Side-chain changes in a nanobody directed at a Parcubacteria PPC domain protein

The starting design is a nanobody (VHH) of 114 residues, modelled against a PPC domain-containing protein from the Parcubacteria group. Residues are numbered sequentially along each chain, without an antibody numbering scheme.

Target: MQVIASHGNQFVFNLARGEELFETLLSWCKENNIAGATLTGLGAADELELAYYHLPTQTYERHQINEEVEILSLNGNLGTLKGEKMLHIHGVFGKRDLSTFGGHLFRLRVSGACEIHLTVLPAPLNRSFDEKTGLNLLCRM

Starting design: QVQLVETGGGLVQPGGSLRLSCTASGFTFSVFDMTWYRQAPGKQRELVAVINNRGTATNYTDSVRGRFTISRDNTKNMVYLQMNSLKPEDTAVYYCNVPWINSWGQGTQVTVSS

Predicted complex (target, then binder):
Amino acid sequence: MQVIASHGNQFVFNLARGEELFETLLSWCKENNIAGATLTGLGAADELELAYYHLPTQTYERHQINEEVEILSLNGNLGTLKGEKMLHIHGVFGKRDLSTFGGHLFRLRVSGACEIHLTVLPAPLNRSFDEKTGLNLLCRM
Amino acid sequence: QVQLVETGGGLVQPGGSLRLSCTASGFTFSVFDMTWYRQAPGKQRELVAVINNRGTATNYTDSVRGRFTISRDNTKNMVYLQMNSLKPEDTAVYYCNVPWINSWGQGTQVTVSS
Repeated sequence: MQVIASHGNQFVFNLARGEELFETLLSWCKENNIAGATLTGLGAADELELAYYHLPTQTYERHQINEEVEILSLNGNLGTLKGEKMLHIHGVFGKRDLSTFGGHLFRLRVSGACEIHLTVLPAPLNRSFDEKTGLNLLCRM
Repeated sequence: QVQLVETGGGLVQPGGSLRLSCTASGFTFSVFDMTWYRQAPGKQRELVAVINNRGTATNYTDSVRGRFTISRDNTKNMVYLQMNSLKPEDTAVYYCNVPWINSWGQGTQVTVSS
């Protein structure tokens, strides 16, 4: 991963072919002591793990996609749960026939490139477990 | 430091059983979902099983459903994978994982001889 530009709290990254989004970005955020951030992104991928959260069962229905796709939109944030940094990302993707699909993102391997814009926040985004939903929600400390 | 250590792999005959264990340390285990993945030689890692932080909800990939059971013990910081009716296709290195923080163990080899 390259830092293409940085200014104040703004960073632009380029992830190269074969890099995994979560591994690469979390590693950088830990190394640079990033407490909280928002992100957007676009590019191309050839391996994904997406999910739908089924609220009645409180489970993620996870799907592996092993084909070349356009990354049309990534939206997410970096938060903290019990002292551990975590990325929460949803994505929209395009197939060769230009149909679209999307969901909660667990894994993404870069095929062509992946361009990430990260905005660092002055304070951490804290999360805690919510029994009603079974999710680790953003919360006030 | 987050650490995950898998044990319980080995050589087994088709139709046999194994129980894998994952020992977790260095983080608050009870608030994170846990996942088993596997990787066969020359293949990409694939999802095997998931369990939520409370151990009340599980899901499996189709090829193992009905044969494998994921469980956890939050008092011991352990995740388990009970593997029954093993097939040669189940031969792989098995990893436990915390997807949300992208933490992986070193893996344990499972070999089902045909």

The binder engages the target with all three loops and part of its framework. CDR1 lies against the target's Leu81, Lys82 and Glu84, CDR2 reaches Gln58, Thr59 and Phe129, and CDR3 covers a patch including Phe22, Met86 and Phe106. The binder's Thr35 and Tyr37 both form hydrogen bonds to the target's Arg62. All structures and effects on binding described here are computed, and none is measured. Each trial modifies the current lead, which is at first the starting design.

Trial 1. The binder's Phe32, which rests against the target's Leu81 and Glu84, changes to Trp. With this mutation, predicted binding weakens, and the lead is unchanged. The variant cannot be placed reliably, so contacts offer no explanation, although the larger ring may lack room among its present neighbours.

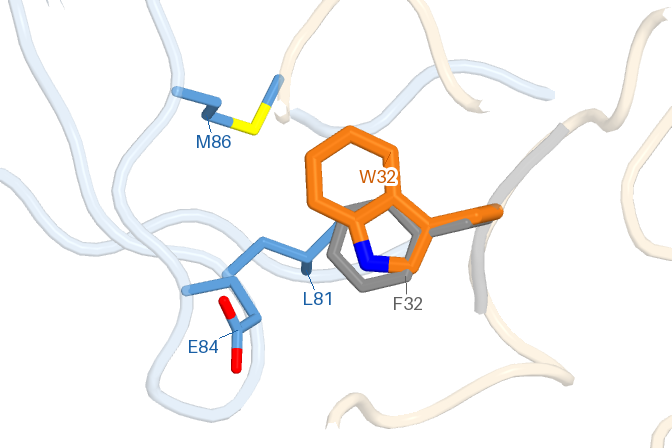
Phe32 to Trp is overlaid on the earlier pose near Leu81, Glu84 and Met86, with the old side chain gray, the new one orange and target residues blue. Each close-up shows one of several predicted models, with close polar atoms joined by dashes; a bond that most other predictions lack is treated as absent in the text.

Trial 2. Trp100 to Leu alters a CDR3 residue that touches the target's Tyr60, Met86, His88, His104 and Phe106. Checked in silico, it looks like a downgrade and is dropped. No dependable pose emerges, and the result shows only that a smaller hydrophobic group is a poor substitute here.

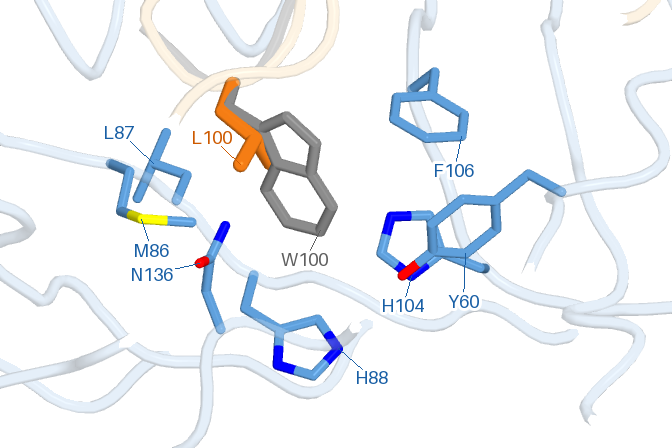
Trp100 to Leu is overlaid on the earlier pose beside Tyr60, Met86, His88 and Phe106.

Trial 3. Thr35 to Tyr replaces a hydrogen-bond partner of the target's Arg62, and Ile101 to Tyr replaces a residue lying against Glu84 and Met86. Under this variant, interaction is predicted to be strongly disfavoured, and it is discarded. Its placement is uncertain, and either bulky ring could be responsible.

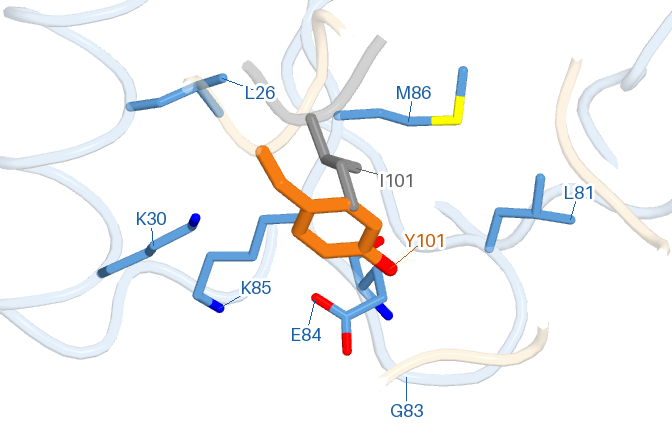
Ile101 to Tyr is overlaid on the earlier pose near Glu84, Lys85 and Met86.

Trial 4. Pro99, which contacts the target's Phe106, changes to Ile. In this variant, modelled recognition is much poorer, so proline stays. There is no reliable pose to inspect, but proline restricts the backbone and may hold CDR3 in a shape that suits this surface.

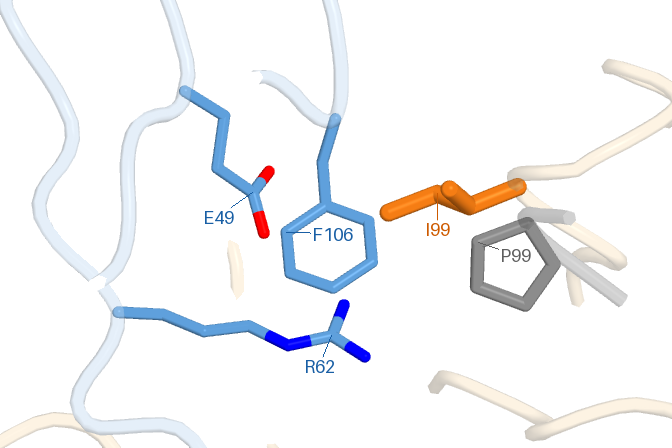
Pro99 to Ile is shown with the target's Glu49, Arg62 and Phe106.

Trial 5. Thr35 to Val is paired with Arg54 to Tyr. The threonine bonds to the target's Arg62, while the arginine bonds to Gln58 and lies against Phe129. These mutations are predicted to disfavour binding and are set aside. The complex is too uncertain to apportion the loss, though valine lacks the hydroxyl with which threonine can accept a hydrogen bond.

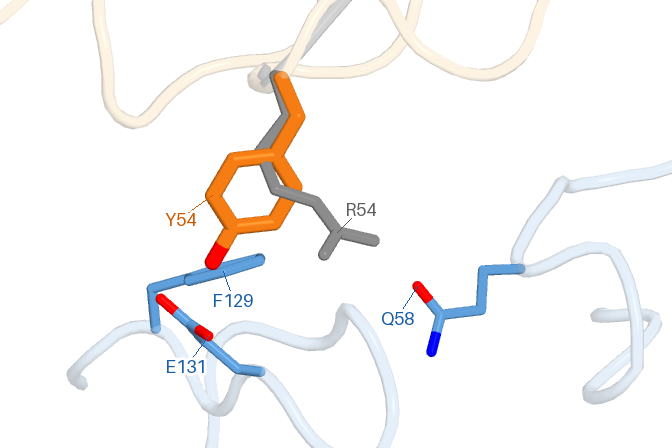
Arg54 to Tyr is overlaid on the earlier pose near Gln58, Phe129 and Glu131.

Trial 6. Val31, beside the target's Leu81 and Lys82, changes to Asp, and Ile101, beside Glu84 and Met86, changes to His. As a variant of the current lead, this is expected to be a much weaker binder and is not kept. No trustworthy pose results. Both mutations put polar groups near hydrophobic target side chains, a plausible cost at either site.

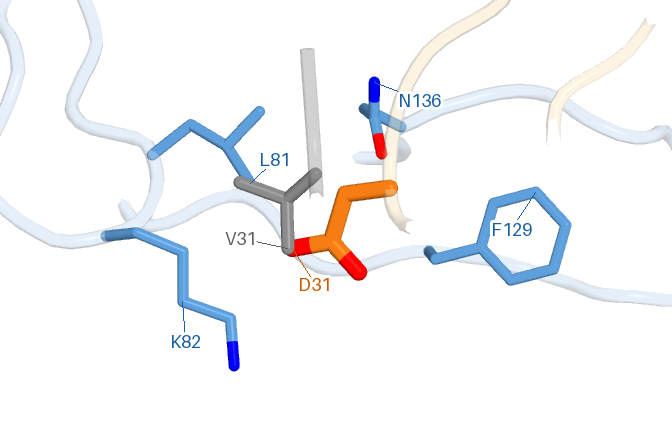
Val31 to Asp is shown with the target's Leu81, Lys82 and Asn136.

Trial 7. Trp100 to Gln returns to the ring that spans the target's Tyr60, Met86, His88, His104 and Phe106. With glutamine, predicted binding improves, and the variant becomes the current lead. Gln100 retains only the Met86 contact, and the binder's Ile101 loses its own contact with that residue, so the contacts do not explain the gain. Since leucine fared poorly, polarity or flexibility may matter more than reduced size.

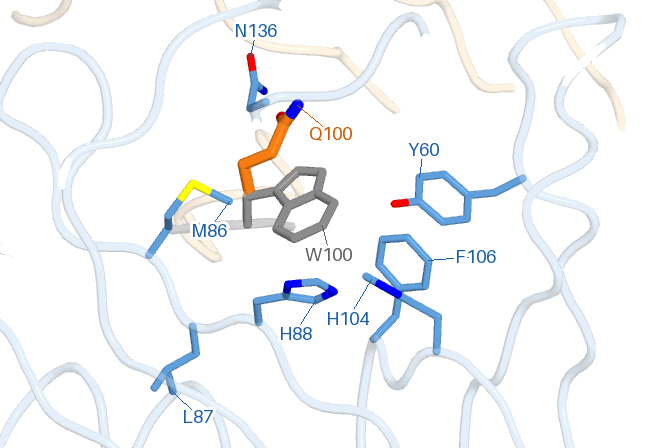
Trp100 to Gln is shown with the target's Tyr60, Met86, His88 and Phe106.

Trial 8. Val50, which touches the target's Arg62, changes to Trp. Evaluated computationally, this looks like an upgrade and is carried forward. Trp50 lies against Thr59 and Tyr60, and the binder's Asn59 gains a hydrogen bond to the Tyr60 backbone. The broad ring probably helps seat CDR2 along this target strand.

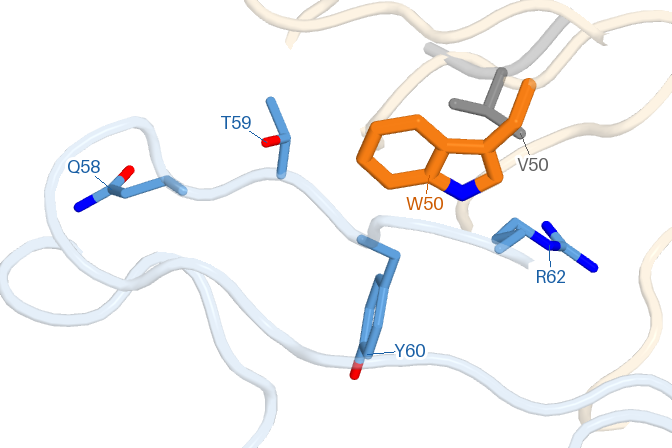
Val50 to Trp is shown with the target's Thr59, Tyr60 and Arg62.

Trial 9. Asn102, which in the current lead touches only the target's Glu23, changes to Tyr. Under this variant, interaction is predicted to be favoured, and it takes the lead. Tyr102 covers Glu20, Phe22 and Glu23, while the binder's Ile101 regains Met86. An aromatic ring with a polar tip seems suited to a phenylalanine flanked by acidic residues.

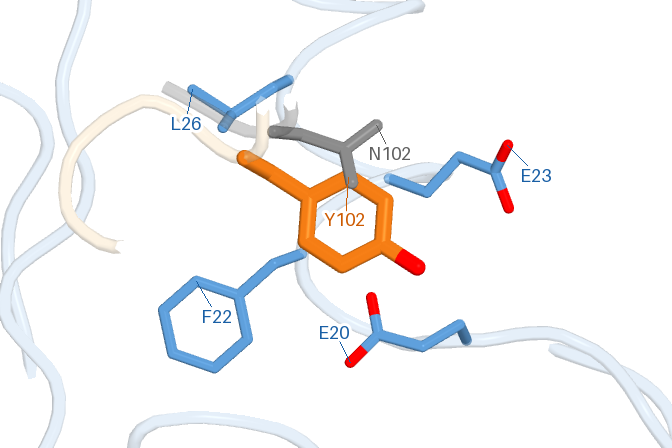
Asn102 to Tyr is shown with the target's Glu20, Phe22 and Glu23.

Trial 10. Trp50 to Val removes the ring lying on the target's Thr59 and Tyr60, and Arg54 to Leu replaces the partner of Gln58 and Phe129. In this variant, computed recognition is much poorer, and the lead stands. Val50 returns to Arg62, Leu54 keeps only Phe129, and the bond from the binder's Asn59 to Tyr60 disappears, among other contacts. Reversing trial 8 probably explains part of the loss, and the missing Gln58 bond may add to it.

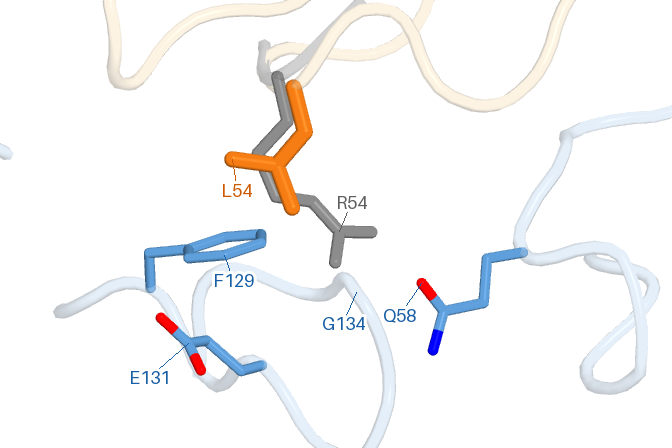
Arg54 to Leu is shown with the target's Gln58, Phe129 and Glu131.

Trial 11. Thr35 to Trp and Asn59 to Met replace residues bonded to the target's Arg62 and Tyr60 backbone, respectively. Together they are predicted to disfavour binding strongly, and neither is kept. Trp35 reaches Phe106 and Met59 touches Thr59, but both original bonds vanish, as does that from the binder's Tyr37 to Arg62. New backbone bonds to the target's Leu87 and Asn136 apparently fail to compensate.

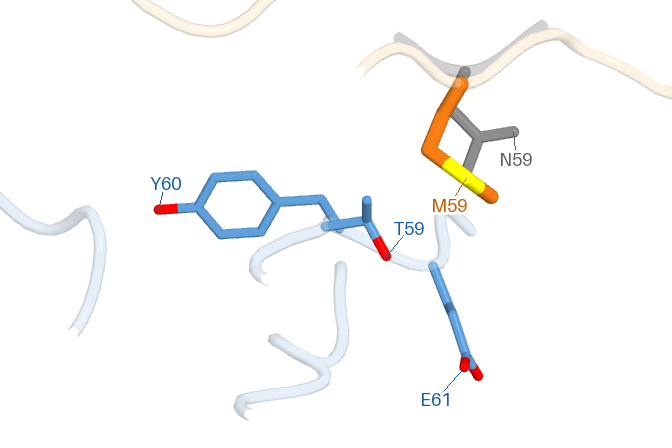
Asn59 to Met is shown with the target's Thr59, Tyr60 and Glu61.

Trial 12. Phe32, against the target's Leu81 and Glu84, changes to Trp, while Gln100, against Met86, changes to Glu. This variant is expected to be a stronger binder and becomes the current lead. Trp32 extends to Met86, and Glu100 keeps Met86 while forming a backbone-to-backbone bond with Leu87. The binder's Tyr102 gains a bond to Glu23, and Ile101 loses Glu84. Trp32 was unfavourable in trial 1, so it may need a slimmer residue at position 100, or Glu100 may supply the gain.

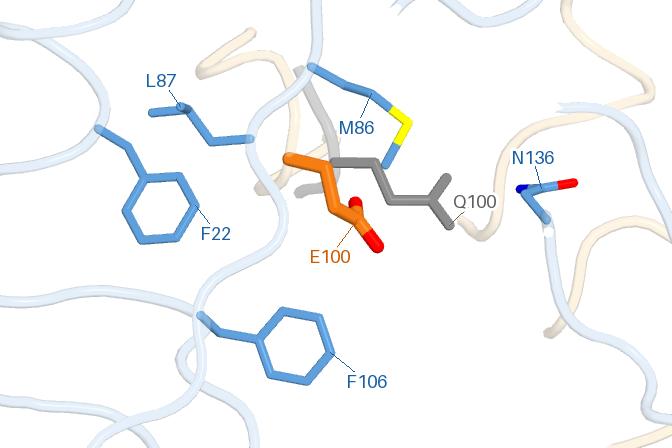
Gln100 to Glu is shown with the target's Met86, Leu87 and Phe106.

Trial 13. Arg54, the partner of the target's Gln58 and Phe129, changes to His. Tyr102, which covers Glu20, Phe22 and Glu23 and bonds to the last, changes to Met. With both mutations, predicted binding weakens sharply, and they are dropped. His54 keeps only Phe129, while Met102 trades Glu20 for Arg107 and forms no bond to Glu23. The binder's Glu100 also loses its bond to Leu87. The lost hydrogen bonds are a likely cause, though their shares cannot be separated.

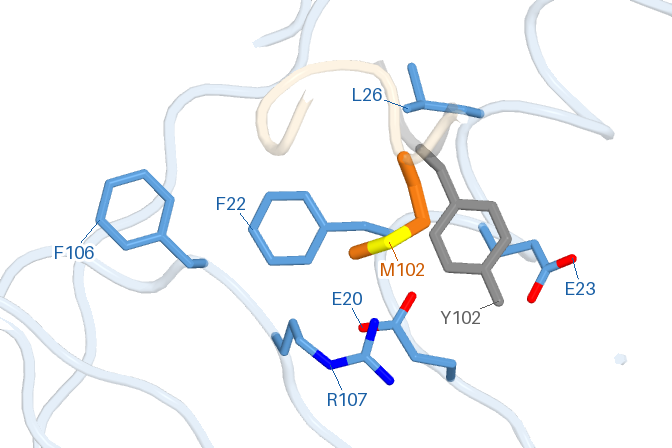
Tyr102 to Met is shown with the target's Glu20, Phe22, Glu23 and Arg107.

Trial 14. Asp33 to Leu and Ala57 to Gly alter residues that only graze the target, the first at Tyr60 and the second at Thr57, Gln58 and Thr59. In silico, the pair looks like an upgrade, and both are carried forward. Leu33 now rests against Tyr60, while Gly57 stays marginal. The binder's Trp50 exchanges its Thr59 contact for a bond to the Tyr60 backbone, and framework contacts around the target's Glu49 shift. Leucine plausibly suits the aromatic ring better than a carboxylate does, but neither mutation is tested alone.

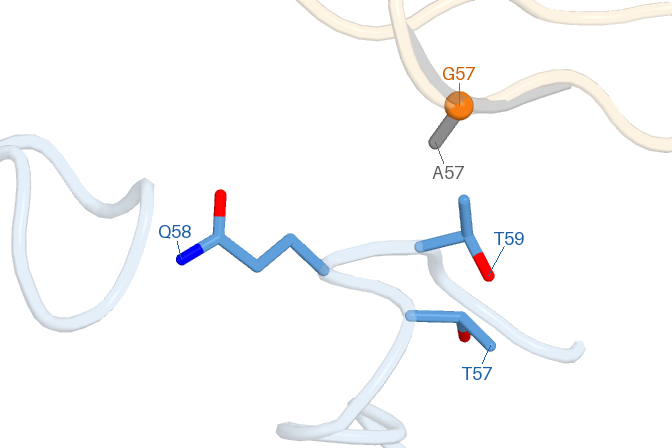
Ala57 to Gly is shown with the target's Thr57, Gln58 and Thr59.

Trial 15. Leu33, against the target's Tyr60, changes to Lys, and Tyr102, over Glu20, Phe22 and Glu23, changes to Leu. Under this variant, interaction is predicted to be strongly disfavoured, and the lead is retained. No pose is dependable. Either a charge beside Tyr60 or the loss of the ring at position 102 could be responsible.

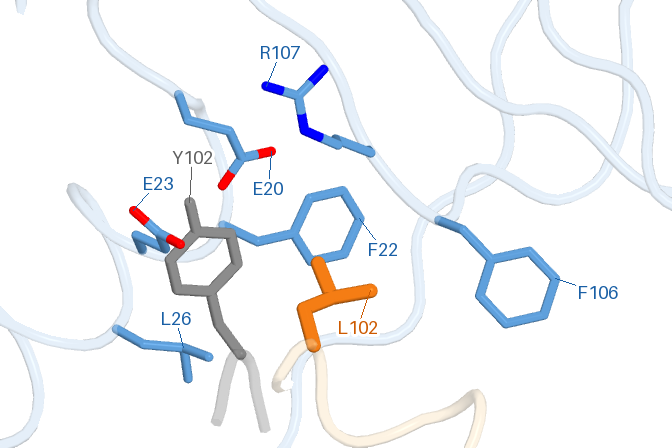
Tyr102 to Leu is shown with the target's Glu20, Phe22 and Glu23.

Trial 16. Thr35, which both touches and bonds to the target's Arg62, changes to Gly. In this variant, modelled recognition is poorer, so threonine stays. Gly35 makes no consistent contact, and the binder's Leu47 loses Glu49 and Gln64, although Tyr37 gains packing against Glu49. This single mutation suggests that the small hydroxyl-bearing side chain is useful, in keeping with the earlier trials at this position.

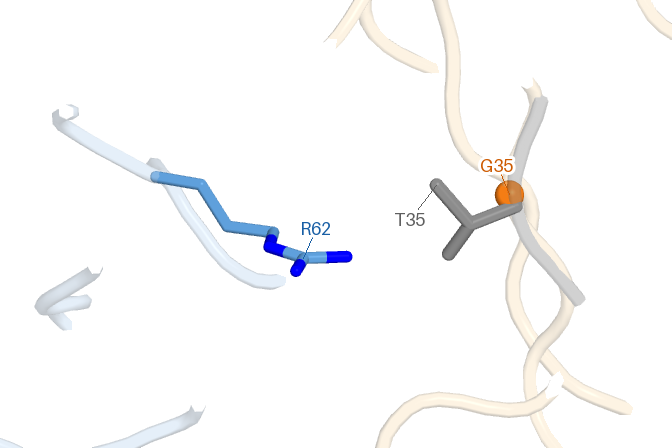
Thr35 to Gly is shown with the target's Arg62.

Trial 17. Val31 to Ile alters a residue that touches the target's Leu81 and Lys82 and bonds through its backbone to Asn136. Asn59 to Phe replaces a partner of the Tyr60 backbone. These mutations are predicted to disfavour binding strongly and are discarded. Ile31 keeps Leu81 and Lys82, Phe59 lies against Thr59 and Glu61, and the binder's Leu33 gains Phe106, but both hydrogen bonds are lost. As in trial 11, added packing seems a poor exchange for them.

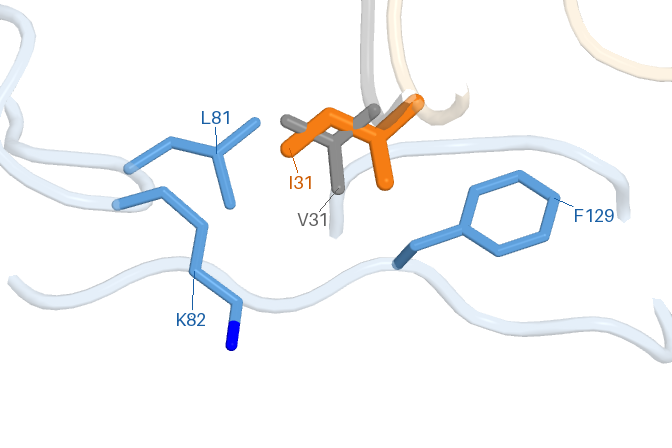
Val31 to Ile is shown with the target's Leu81, Lys82 and Phe129.

The best design overall is the lead from trial 14, which carries Trp32, Leu33, Trp50, Gly57, Glu100 and Tyr102. It is predicted to bind far better than the starting design, and its interface is modelled with confidence.

Final design: QVQLVETGGGLVQPGGSLRLSCTASGFTFSVWLMTWYRQAPGKQRELVAWINNRGTGTNYTDSVRGRFTISRDNTKNMVYLQMNSLKPEDTAVYYCNVPEIYSWGQGTQVTVSS

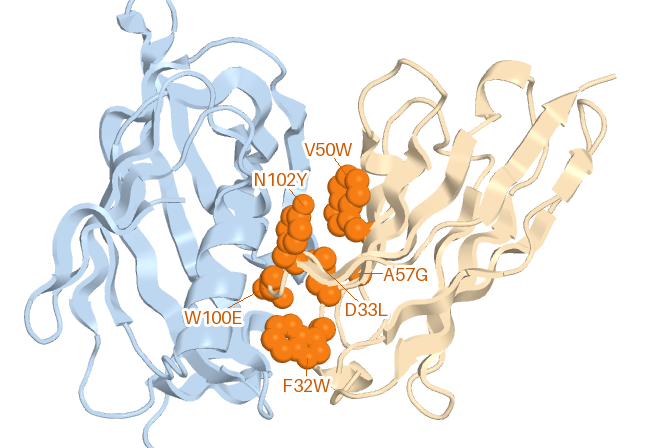
The final complex is shown with the target pale blue, the binder pale orange and the side chains that differ from the start as orange spheres.

Against this target, the predictions favour hydrogen bonds along the segment from Gln58 to Gln64, flanked by selective hydrophobic packing. The binder's Thr35 and Tyr37 hold the target's Arg62, its Trp50 and Asn59 bond to the Tyr60 backbone, and its Arg54 bridges Gln58 and Phe129. Single mutations support a small hydroxyl-bearing residue at binder position 35, a large aromatic at 50, proline at 99, a flexible polar side chain at 100 and tyrosine at 102, facing the target's Phe22 and its acidic neighbours. Evidence from paired mutations is less direct, but is consistent with keeping Val31, Arg54, Asn59 and Ile101, and with placing leucine at 33 against the target's Tyr60. Trp32 is favoured only in combination with Glu100. The predictions argue against leucine at 100, against giving up the ring at 102, and against trading the hydrogen bonds at 35, 54 and 59 for hydrophobic bulk.